Engineer: The target is a DUF721 domain-containing protein from Bacteroidota: MGKGNEYTLKEAIEAMLHAYKLDGKLSEVKLIGTWEKVMGPAIQKYTRKIFIRNRVLYVELASAVLREELSYGKSKIVQSLNEECGGQIIDDIVLT

The starting nanobody, numbered sequentially along its chain, is: EVQLVESGGGLVQAGGSLRLSCVASGITISDHLMAWYRQPPGNERDWVATIFGSALLYADSVKGRFTVSRDNAKNTLYLQMNSLEPEDTATYYCWDQNTRIWGQGTLVTVSS

Predicted complex (target, then binder):
Amino acid sequence: MGKGNEYTLKEAIEAMLHAYKLDGKLSEVKLIGTWEKVMGPAIQKYTRKIFIRNRVLYVELASAVLREELSYGKSKIVQSLNEECGGQIIDDIVLT
Amino acid sequence: EVQLVESGGGLVQAGGSLRLSCVASGITISDHLMAWYRQPPGNERDWVATIFGSALLYADSVKGRFTVSRDNAKNTLYLQMNSLEPEDTATYYCWDQNTRIWGQGTLVTVSS
Repeated sequence: MGKGNEYTLKEAIEAMLHAYKLDGKLSEVKLIGTWEKVMGPAIQKYTRKIFIRNRVLYVELASAVLREELSYGKSKIVQSLNEECGGQIIDDIVLT
Repeated sequence: EVQLVESGGGLVQAGGSLRLSCVASGITISDHLMAWYRQPPGNERDWVATIFGSALLYADSVKGRFTVSRDNAKNTLYLQMNSLEPEDTATYYCWDQNTRIWGQGTLVTVSS
């Protein structure tokens, strides 16, 4: 009786934690998938690599001039990406 | 009220030139990423050119023939189109990345 209740609660907590981590991963994929919509196809064409790590979006750009110009508006870019995804998925963007 | 209004479209012979204008109102576009798109009849909207600060980017199909520019005093985006081809026939739209607003479009028809 008590063992069954203890295992059931532990299993329920583990399932919720797993679902939360999976939801986080899906949100990251969604955010990366909106990059072109928010920034436009020109920026997408010049994007070599894009990924999220520890709530930071890393974007490798093929143009140093474009990287410099984008660096002046990083907070607006972060806000636009999060808004498009309906959440607060990233806190910062690093342009490389 | 934020608006983008394109103009300068029309009928032109192949090999000719046109300059399109996109006048912005309700916003200042001087530091915005702005772009030109076109929608050929019966097709999807294709990217043409982008201006952002000193960065000027072009689709391969228009590179060397089209020039995007901006006049900050007039709050106006331009597209100079030279050596026009029948394949350039489309409705041309301007787009502002900051607001993600489109203009109404201006029709360019290039006859052979």

Analyst: None of these binders has been made or assayed, so every structure and outcome here is a prediction.

Engineer: What does Ala55Val/Arg100His do to the starting nanobody?

Analyst: The modelled interaction gets weaker. The edits add a branched side chain in CDR2 and remove a positive charge in CDR3, but neither design can be placed reliably on the target, so contacts cannot explain the difference. The starting design remains the reference, the best so far.

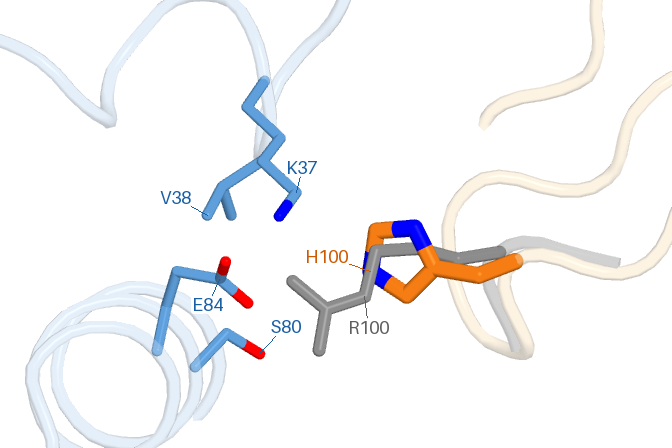
Arg100His is shown with the old side chain gray, the new one orange, and target Lys37, Val38, Ser80 and Glu84 blue. Only one of the repeated predictions is pictured each time, with dashes for its possible hydrogen bonds; the text follows the consensus of the predictions, so the two can differ.

Engineer: How about Phe52Leu/Gly53Tyr/Ala55Thr, all in CDR2?

Analyst: That is a large predicted gain, and a defined binding mode appears. Leu52 rests against target Glu69 and Leu70, and Tyr53 against target Glu69 and Tyr72. Thr55 touches target Leu66 and hydrogen-bonds to Glu69, including through the backbone. The loop seems to suit this helix by covering its nonpolar side chains while offering polar partners to the glutamate. No edit can be credited alone, and all three pass into the new reference.

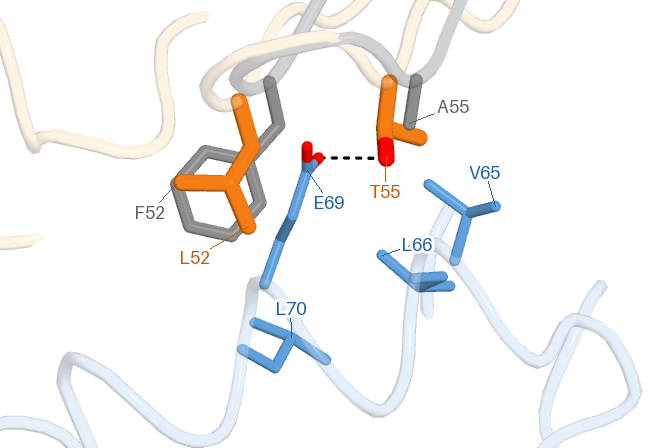
Phe52Leu/Ala55Thr is shown with target Val65, Leu66, Glu69 and Leu70.

Engineer: What comes of Thr50Val/Asn98Pro?

Analyst: The modelled interaction gets stronger, and this variant becomes the reference. In CDR2, Val50 meets target Ala42 as threonine did, with a methyl replacing the hydroxyl. In CDR3, Asn98 only grazed target Lys76 and Ser80, and Pro98 has no lasting contact. Binder Leu57 also loses touch with target Ala42. The contacts do not explain the gain, though proline may stiffen the loop helpfully.

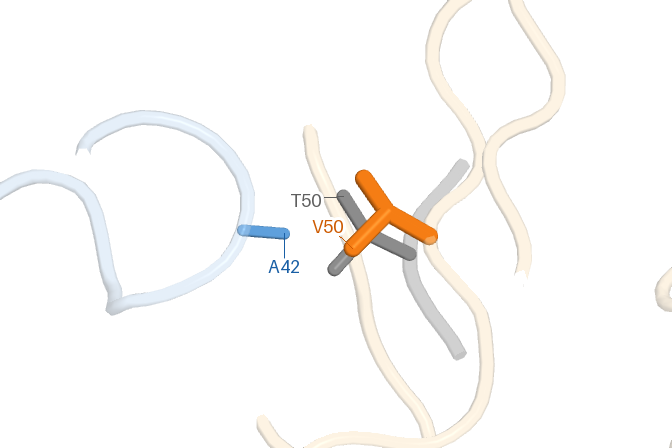
Thr50Val is shown beside target Ala42.

Engineer: And Leu52Phe/Arg100Tyr?

Analyst: A large predicted loss follows, with no dependable placement on the target. In the reference, Leu52 fits against target Glu69 and Leu70, and Arg100 forms a salt bridge with target Glu84. Phenylalanine may be too bulky for the first site, and tyrosine cannot supply the charge for the second. Neither edit is kept.

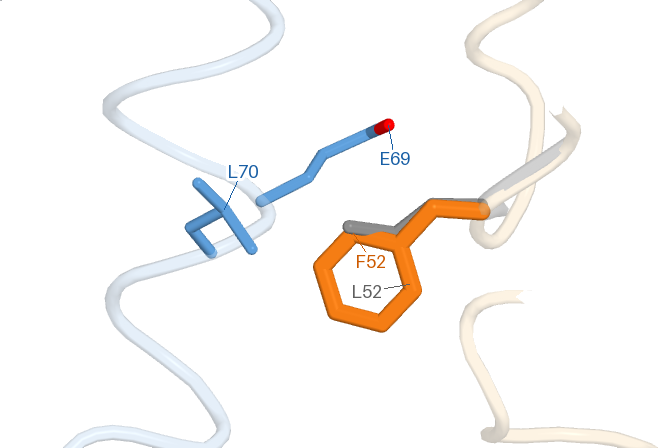
Leu52Phe is overlaid on the reference pose with target Glu69 and Leu70.

Engineer: How does Leu52His/Tyr53Met/Arg100Asn compare with the reference?

Analyst: Its modelled interaction is much weaker, and its position becomes uncertain. Histidine brings polarity where leucine met target Leu70, methionine removes the ring that lay against target Glu69 and Tyr72, and neutral asparagine cannot form the salt bridge to target Glu84. Any of these could contribute.

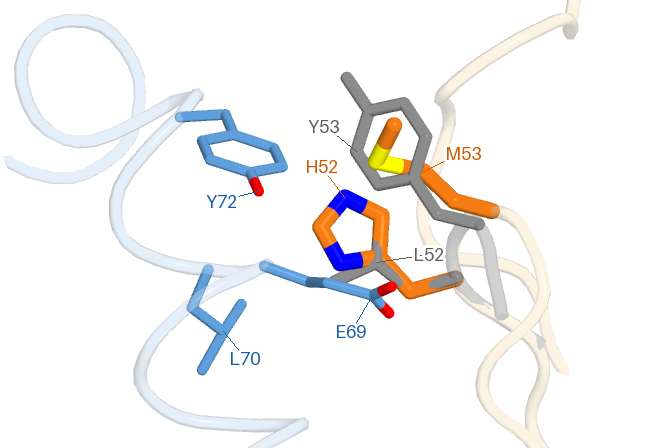
Leu52His/Tyr53Met is overlaid on the reference pose with target Glu69, Leu70 and Tyr72.

Engineer: What about two lysines, Tyr53Lys/Arg100Lys?

Analyst: The predicted loss is large, and no clear binding mode remains. Both positions face target glutamates, Glu69 and Glu84 respectively, so complementary charge appears insufficient. Lysine lacks the flat face that Tyr53 offers target Tyr72, and it may not reproduce arginine's reach and hydrogen-bonding geometry.

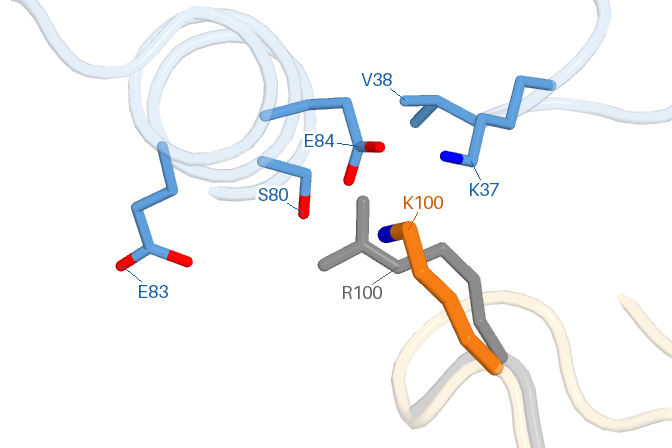
Arg100Lys is overlaid on the reference pose with target Lys37, Val38, Ser80, Glu83 and Glu84.

Engineer: What happens with Leu52Lys/Ser54Asn?

Analyst: The modelled interaction gets far weaker, leaving no reliable pose. In the reference, Ser54 in CDR2 hydrogen-bonds to target Glu69, with the backbone taking part. Asparagine is also polar, but its extra length may upset that arrangement, while lysine puts a charge where leucine covered target Leu70.

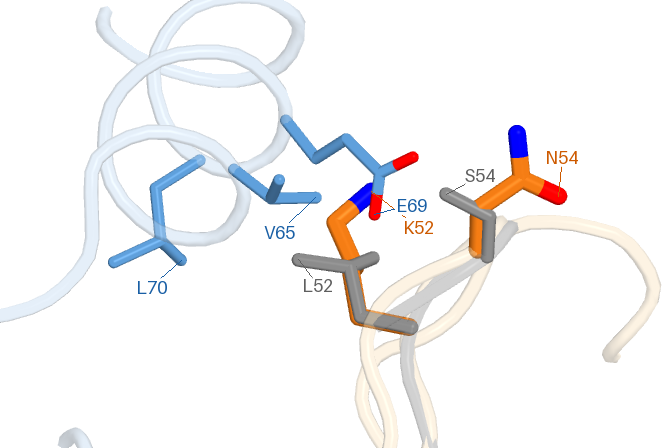
Leu52Lys/Ser54Asn is overlaid on the reference pose with target Val65, Glu69 and Leu70.

Engineer: And with histidine instead, Leu52His/Ser54Asn?

Analyst: This too is a large predicted loss, without a settled placement. The same packing on target Leu70 and hydrogen bonding to target Glu69 are at stake. Since both variants contain Ser54Asn, they cannot tell us whether that edit, the removal of Leu52 or both are responsible.

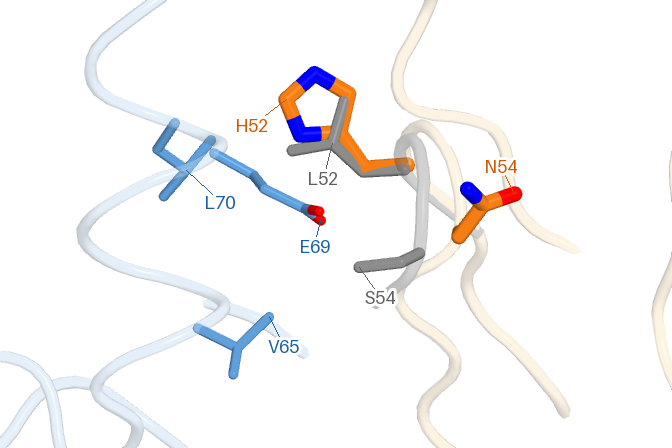
Leu52His/Ser54Asn is overlaid on the reference pose with target Val65, Glu69 and Leu70.

Engineer: How does Ser54His/Leu57Asp/Gln97Met fare?

Analyst: The modelled interaction weakens sharply, and the complex is no longer well defined. Histidine may crowd the spot where serine bonded to target Glu69, and aspartate puts a charge where Leu57 lay against target Tyr46. In CDR3, Gln97 touched target Met39 and hydrogen-bonded to the backbone of Val38, a bond methionine's side chain cannot donate. The three effects cannot be separated.

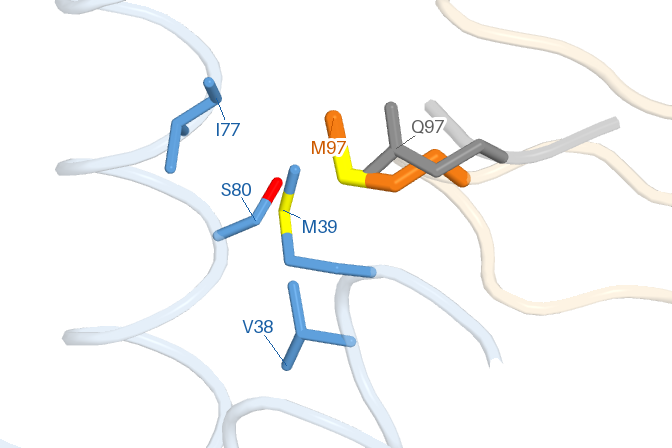
Gln97Met is shown with target Val38, Met39, Ile77 and Ser80.

Engineer: What is the result of Thr55Tyr/Trp95Ile?

Analyst: It is a large predicted loss, although the nanobody still has a defined pose. Tyr55 lies against target Val65, Leu66 and Glu69 but lacks threonine's hydrogen bonds to Glu69. In CDR3, Trp95 covered target Met39 and Gly40, whereas Ile95 makes no persistent contact.

Other contacts shift too. Binder Leu52 leaves target Glu69, binder Asp60 loses its salt bridge to target Lys45, and binder Gln97 moves its hydrogen bond from the backbone of target Val38 to that of Lys37. Binder Leu33 and Leu57 pick up target Met39 and Ala42 respectively, but this added packing apparently does not compensate.

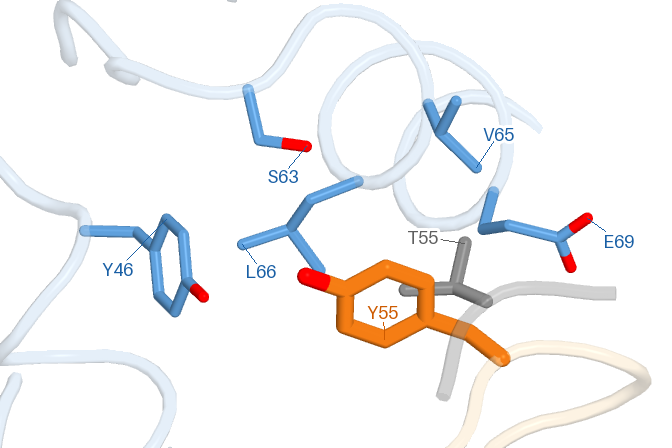
Thr55Tyr is shown with target Tyr46, Ser63, Val65, Leu66 and Glu69.

Engineer: What about Met34Gln/Gln97Phe?

Analyst: This brings a predicted gain, and both edits join the reference. Phe97 gives up glutamine's hydrogen bond but nestles against target Val38, Met39, Ile77 and Ser80, a mostly nonpolar patch that plausibly suits an aromatic ring. Binder Pro98 now reaches target Lys76 and binder Arg100 reaches target Val38, while binder Trp95 loses target Gly40. Position 34 in CDR1 has no stable target contact before or after. That makes Phe97 the likelier cause, though Gln34 could act indirectly.

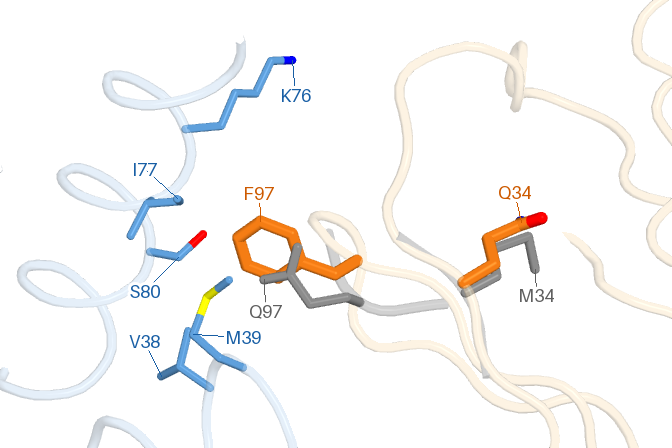
Met34Gln/Gln97Phe is shown with target Val38, Met39, Lys76, Ile77 and Ser80.

Engineer: Where does Phe97Asp/Pro98Leu lead?

Analyst: To a much weaker modelled interaction, with no trustworthy pose. Aspartate would bring a charge to target Val38, Met39 and Ile77, where burial is probably costly. Leucine replaces the proline that touched target Lys76 and may also loosen the loop.

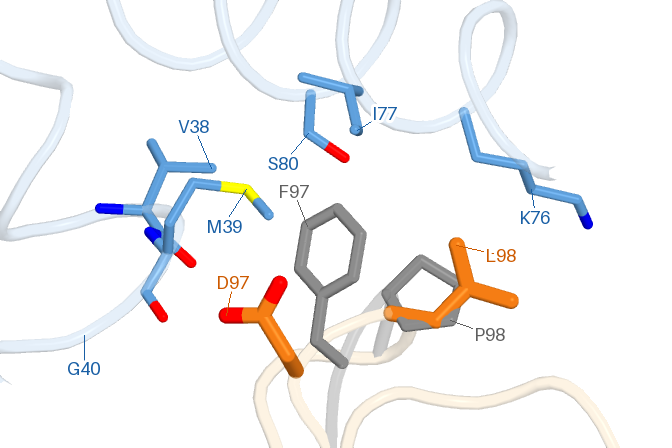
Phe97Asp/Pro98Leu is overlaid on the reference pose with target Val38, Met39, Gly40, Lys76, Ile77 and Ser80.

Engineer: And Leu52Arg/Trp95Ile/Phe97Trp?

Analyst: The predicted loss is large, and the placement is unresolved. Arginine puts a charge beside target Leu70, and isoleucine removes the broad ring on target Met39. Tryptophan keeps position 97 aromatic and might be too big there, but with those accompanying edits it cannot be judged alone.

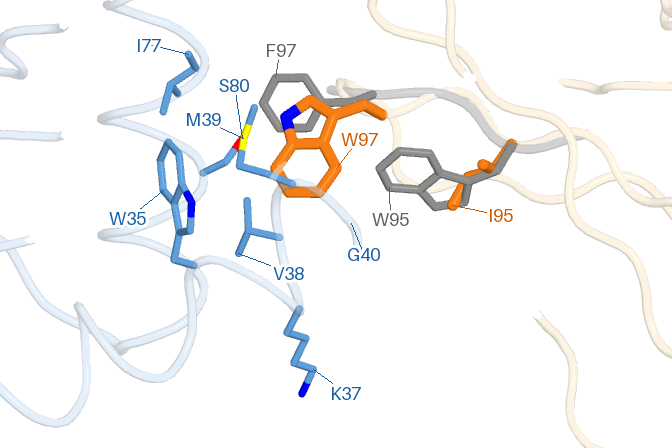
Trp95Ile/Phe97Trp is overlaid on the reference pose with target residues including Val38, Met39, Gly40 and Ile77.

Engineer: What does Val50Asp/Tyr53Phe do?

Analyst: The modelled interaction is about unchanged, so the reference keeps Val50 and Tyr53. Asp50 still touches target Ala42, and Phe53 lies against target Glu69 and Tyr72 just as tyrosine did. This suggests that the ring at 53 matters more than its hydroxyl and that position 50 tolerates polarity, although opposing effects could be cancelling.

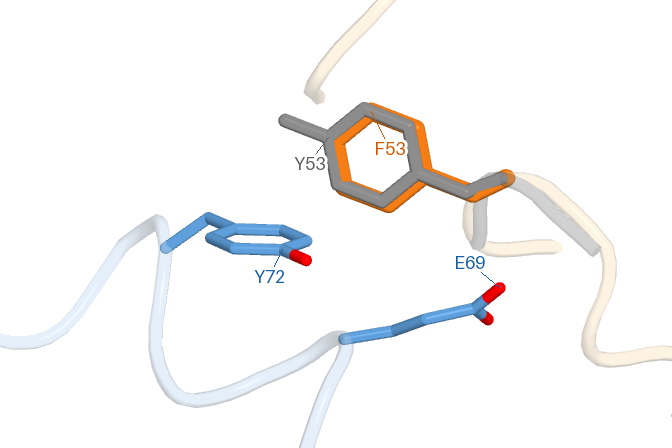
Tyr53Phe is shown with target Glu69 and Tyr72.

Engineer: How about Ser54Gly/Phe97Leu?

Analyst: That gives a large predicted loss and no convincing pose. Glycine removes the hydroxyl next to target Glu69 and makes CDR2 more flexible. Leucine remains nonpolar but may cover the patch around target Met39 and Ile77 less fully than phenylalanine. Either edit could dominate.

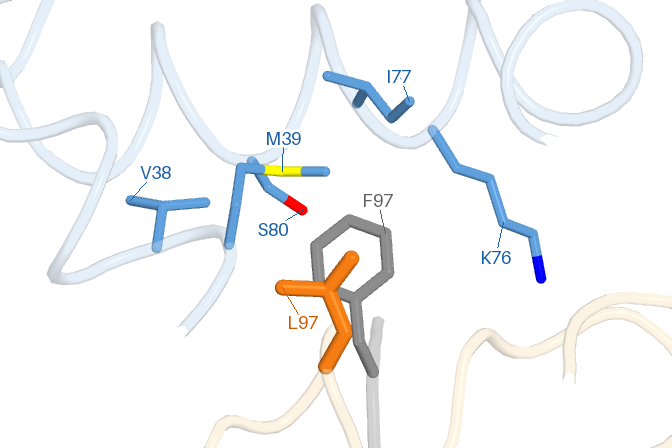
Phe97Leu is shown with target Val38, Met39, Lys76, Ile77 and Ser80.

Engineer: Leu52Phe/Tyr53Gly/Phe97Gln restores three starting residues. What follows?

Analyst: The modelled interaction gets far weaker, and the binding mode is undefined, as it was at the start. Gln97 was compatible with a clear pose in earlier references, so suspicion falls more on CDR2. There, glycine leaves no side chain to meet target Tyr72, and phenylalanine may fit poorly against target Glu69 and Leu70.

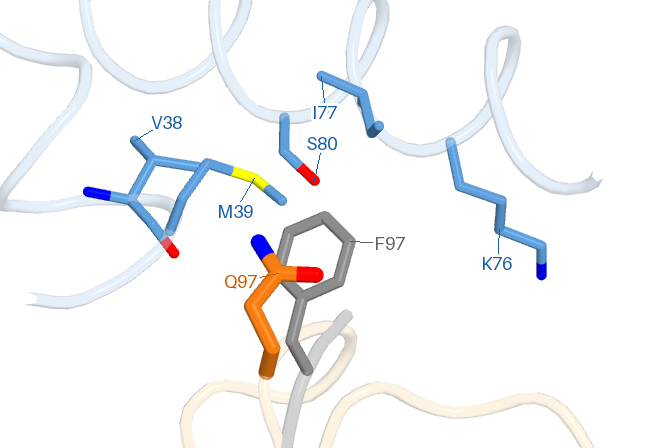
Phe97Gln is overlaid on the reference pose with target Val38, Met39, Lys76, Ile77 and Ser80.

Engineer: What is predicted for Leu52Thr/Leu57Ser?

Analyst: A large predicted loss, with the nanobody's position left uncertain. The leucines cover target Leu70 and Tyr46 respectively, and both become shorter, hydroxyl-bearing residues. These probably offer too little nonpolar surface, though the share of each is unknown.

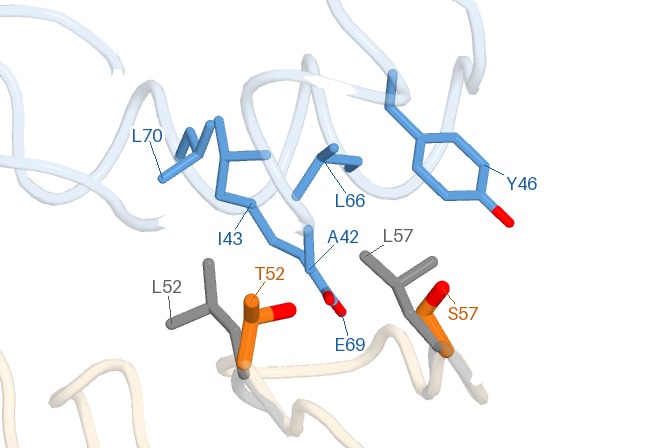
Leu52Thr/Leu57Ser is overlaid on the reference pose with target residues including Tyr46, Leu66, Glu69 and Leu70.

Engineer: How does Leu33Gln/Ser54Ile/Phe97Glu turn out?

Analyst: Its modelled interaction is much weaker, and no reliable complex emerges. Leu33 in CDR1 rested on target Ile43, and Phe97 on the patch around target Met39, so both nonpolar sites are offered polar replacements. Isoleucine makes the opposite swap, removing a hydroxyl beside target Glu69. Each looks like a chemical mismatch.

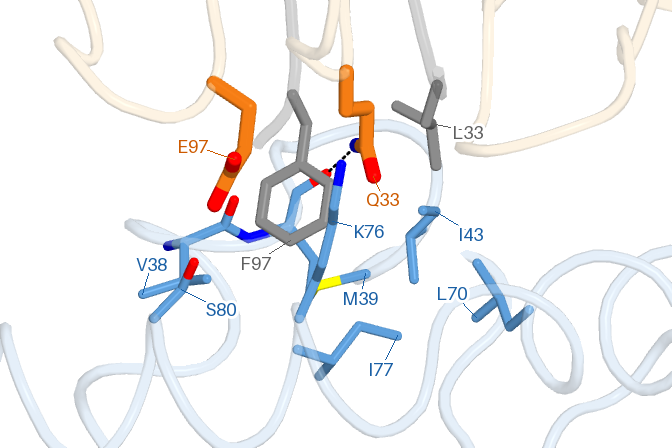
Leu33Gln/Phe97Glu is shown with target residues including Val38, Met39, Ile43 and Ile77.

Engineer: And Ser54Leu/Trp95Leu?

Analyst: The modelled interaction weakens greatly, with no clear placement. Leucine's side chain cannot hydrogen-bond to target Glu69 as serine's can, and at 95 it may fall short of target Met39, which tryptophan reached. Neither edit is carried forward.

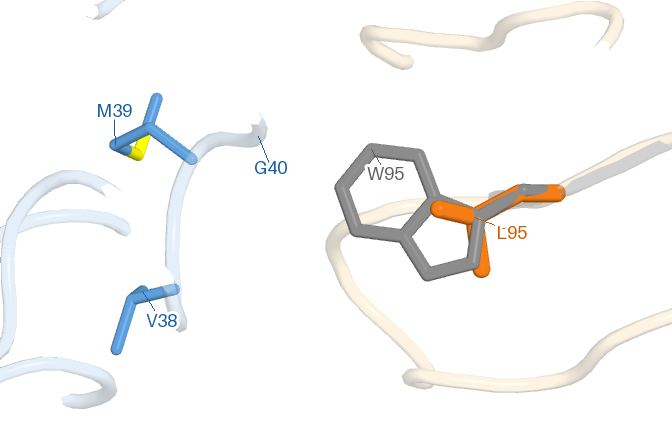
Trp95Leu is overlaid on the reference pose with target Val38, Met39 and Gly40.

Engineer: Which design comes out best overall?

Analyst: The reference carrying Met34Gln/Thr50Val/Phe52Leu/Gly53Tyr/Ala55Thr/Gln97Phe/Asn98Pro, a large predicted gain over the start with a confidently modelled interface. Its sequence is: EVQLVESGGGLVQAGGSLRLSCVASGITISDHLQAWYRQPPGNERDWVAVILYSTLLYADSVKGRFTVSRDNAKNTLYLQMNSLEPEDTATYYCWDFPTRIWGQGTLVTVSS

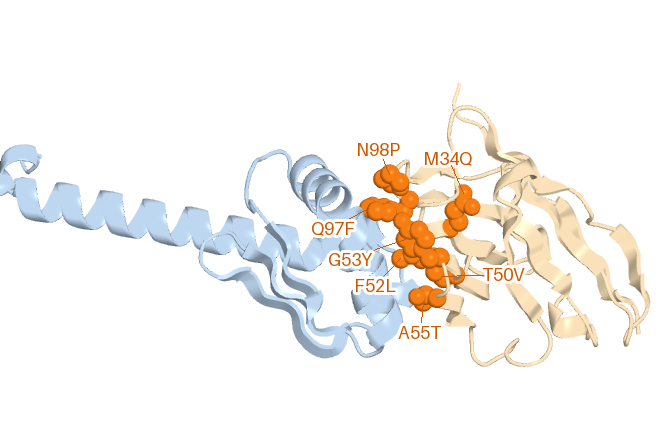
The whole complex is shown with the target pale blue, the binder pale orange and side chains that differ from the start as orange spheres.

Engineer: What does this target want from a binder?

Analyst: The predictions favor nonpolar cover for its helices, with well-placed polar partners for its charges. In CDR2, that means leucine at 52 against target Leu70, an aromatic ring at 53 against target Tyr72, and leucine at 57 against target Tyr46. Between them, the small hydroxyl-bearing Ser54 and Thr55 hydrogen-bond to target Glu69.

In CDR3, they favor tryptophan at 95 on target Met39, phenylalanine at 97 among target Val38, Met39 and Ile77, proline at 98 by target Lys76, and arginine at 100 paired with target Glu84. Binder Leu33 covers target Ile43. The unedited framework contributes too, with Tyr37 and Trp47 on target Pro41 and Asp60 paired with target Lys45. Binder position 50 appears more forgiving.

The predictions disfavor variants with charged, polar or aromatic residues at 52, no ring at 53, glycine or larger residues at 54, tyrosine at 55, small polar residues at 57, aliphatic residues at 95, acids at 97, or replacements for Arg100. Because every variant combines edits, these preferences are inferences about each position, best supported as a set.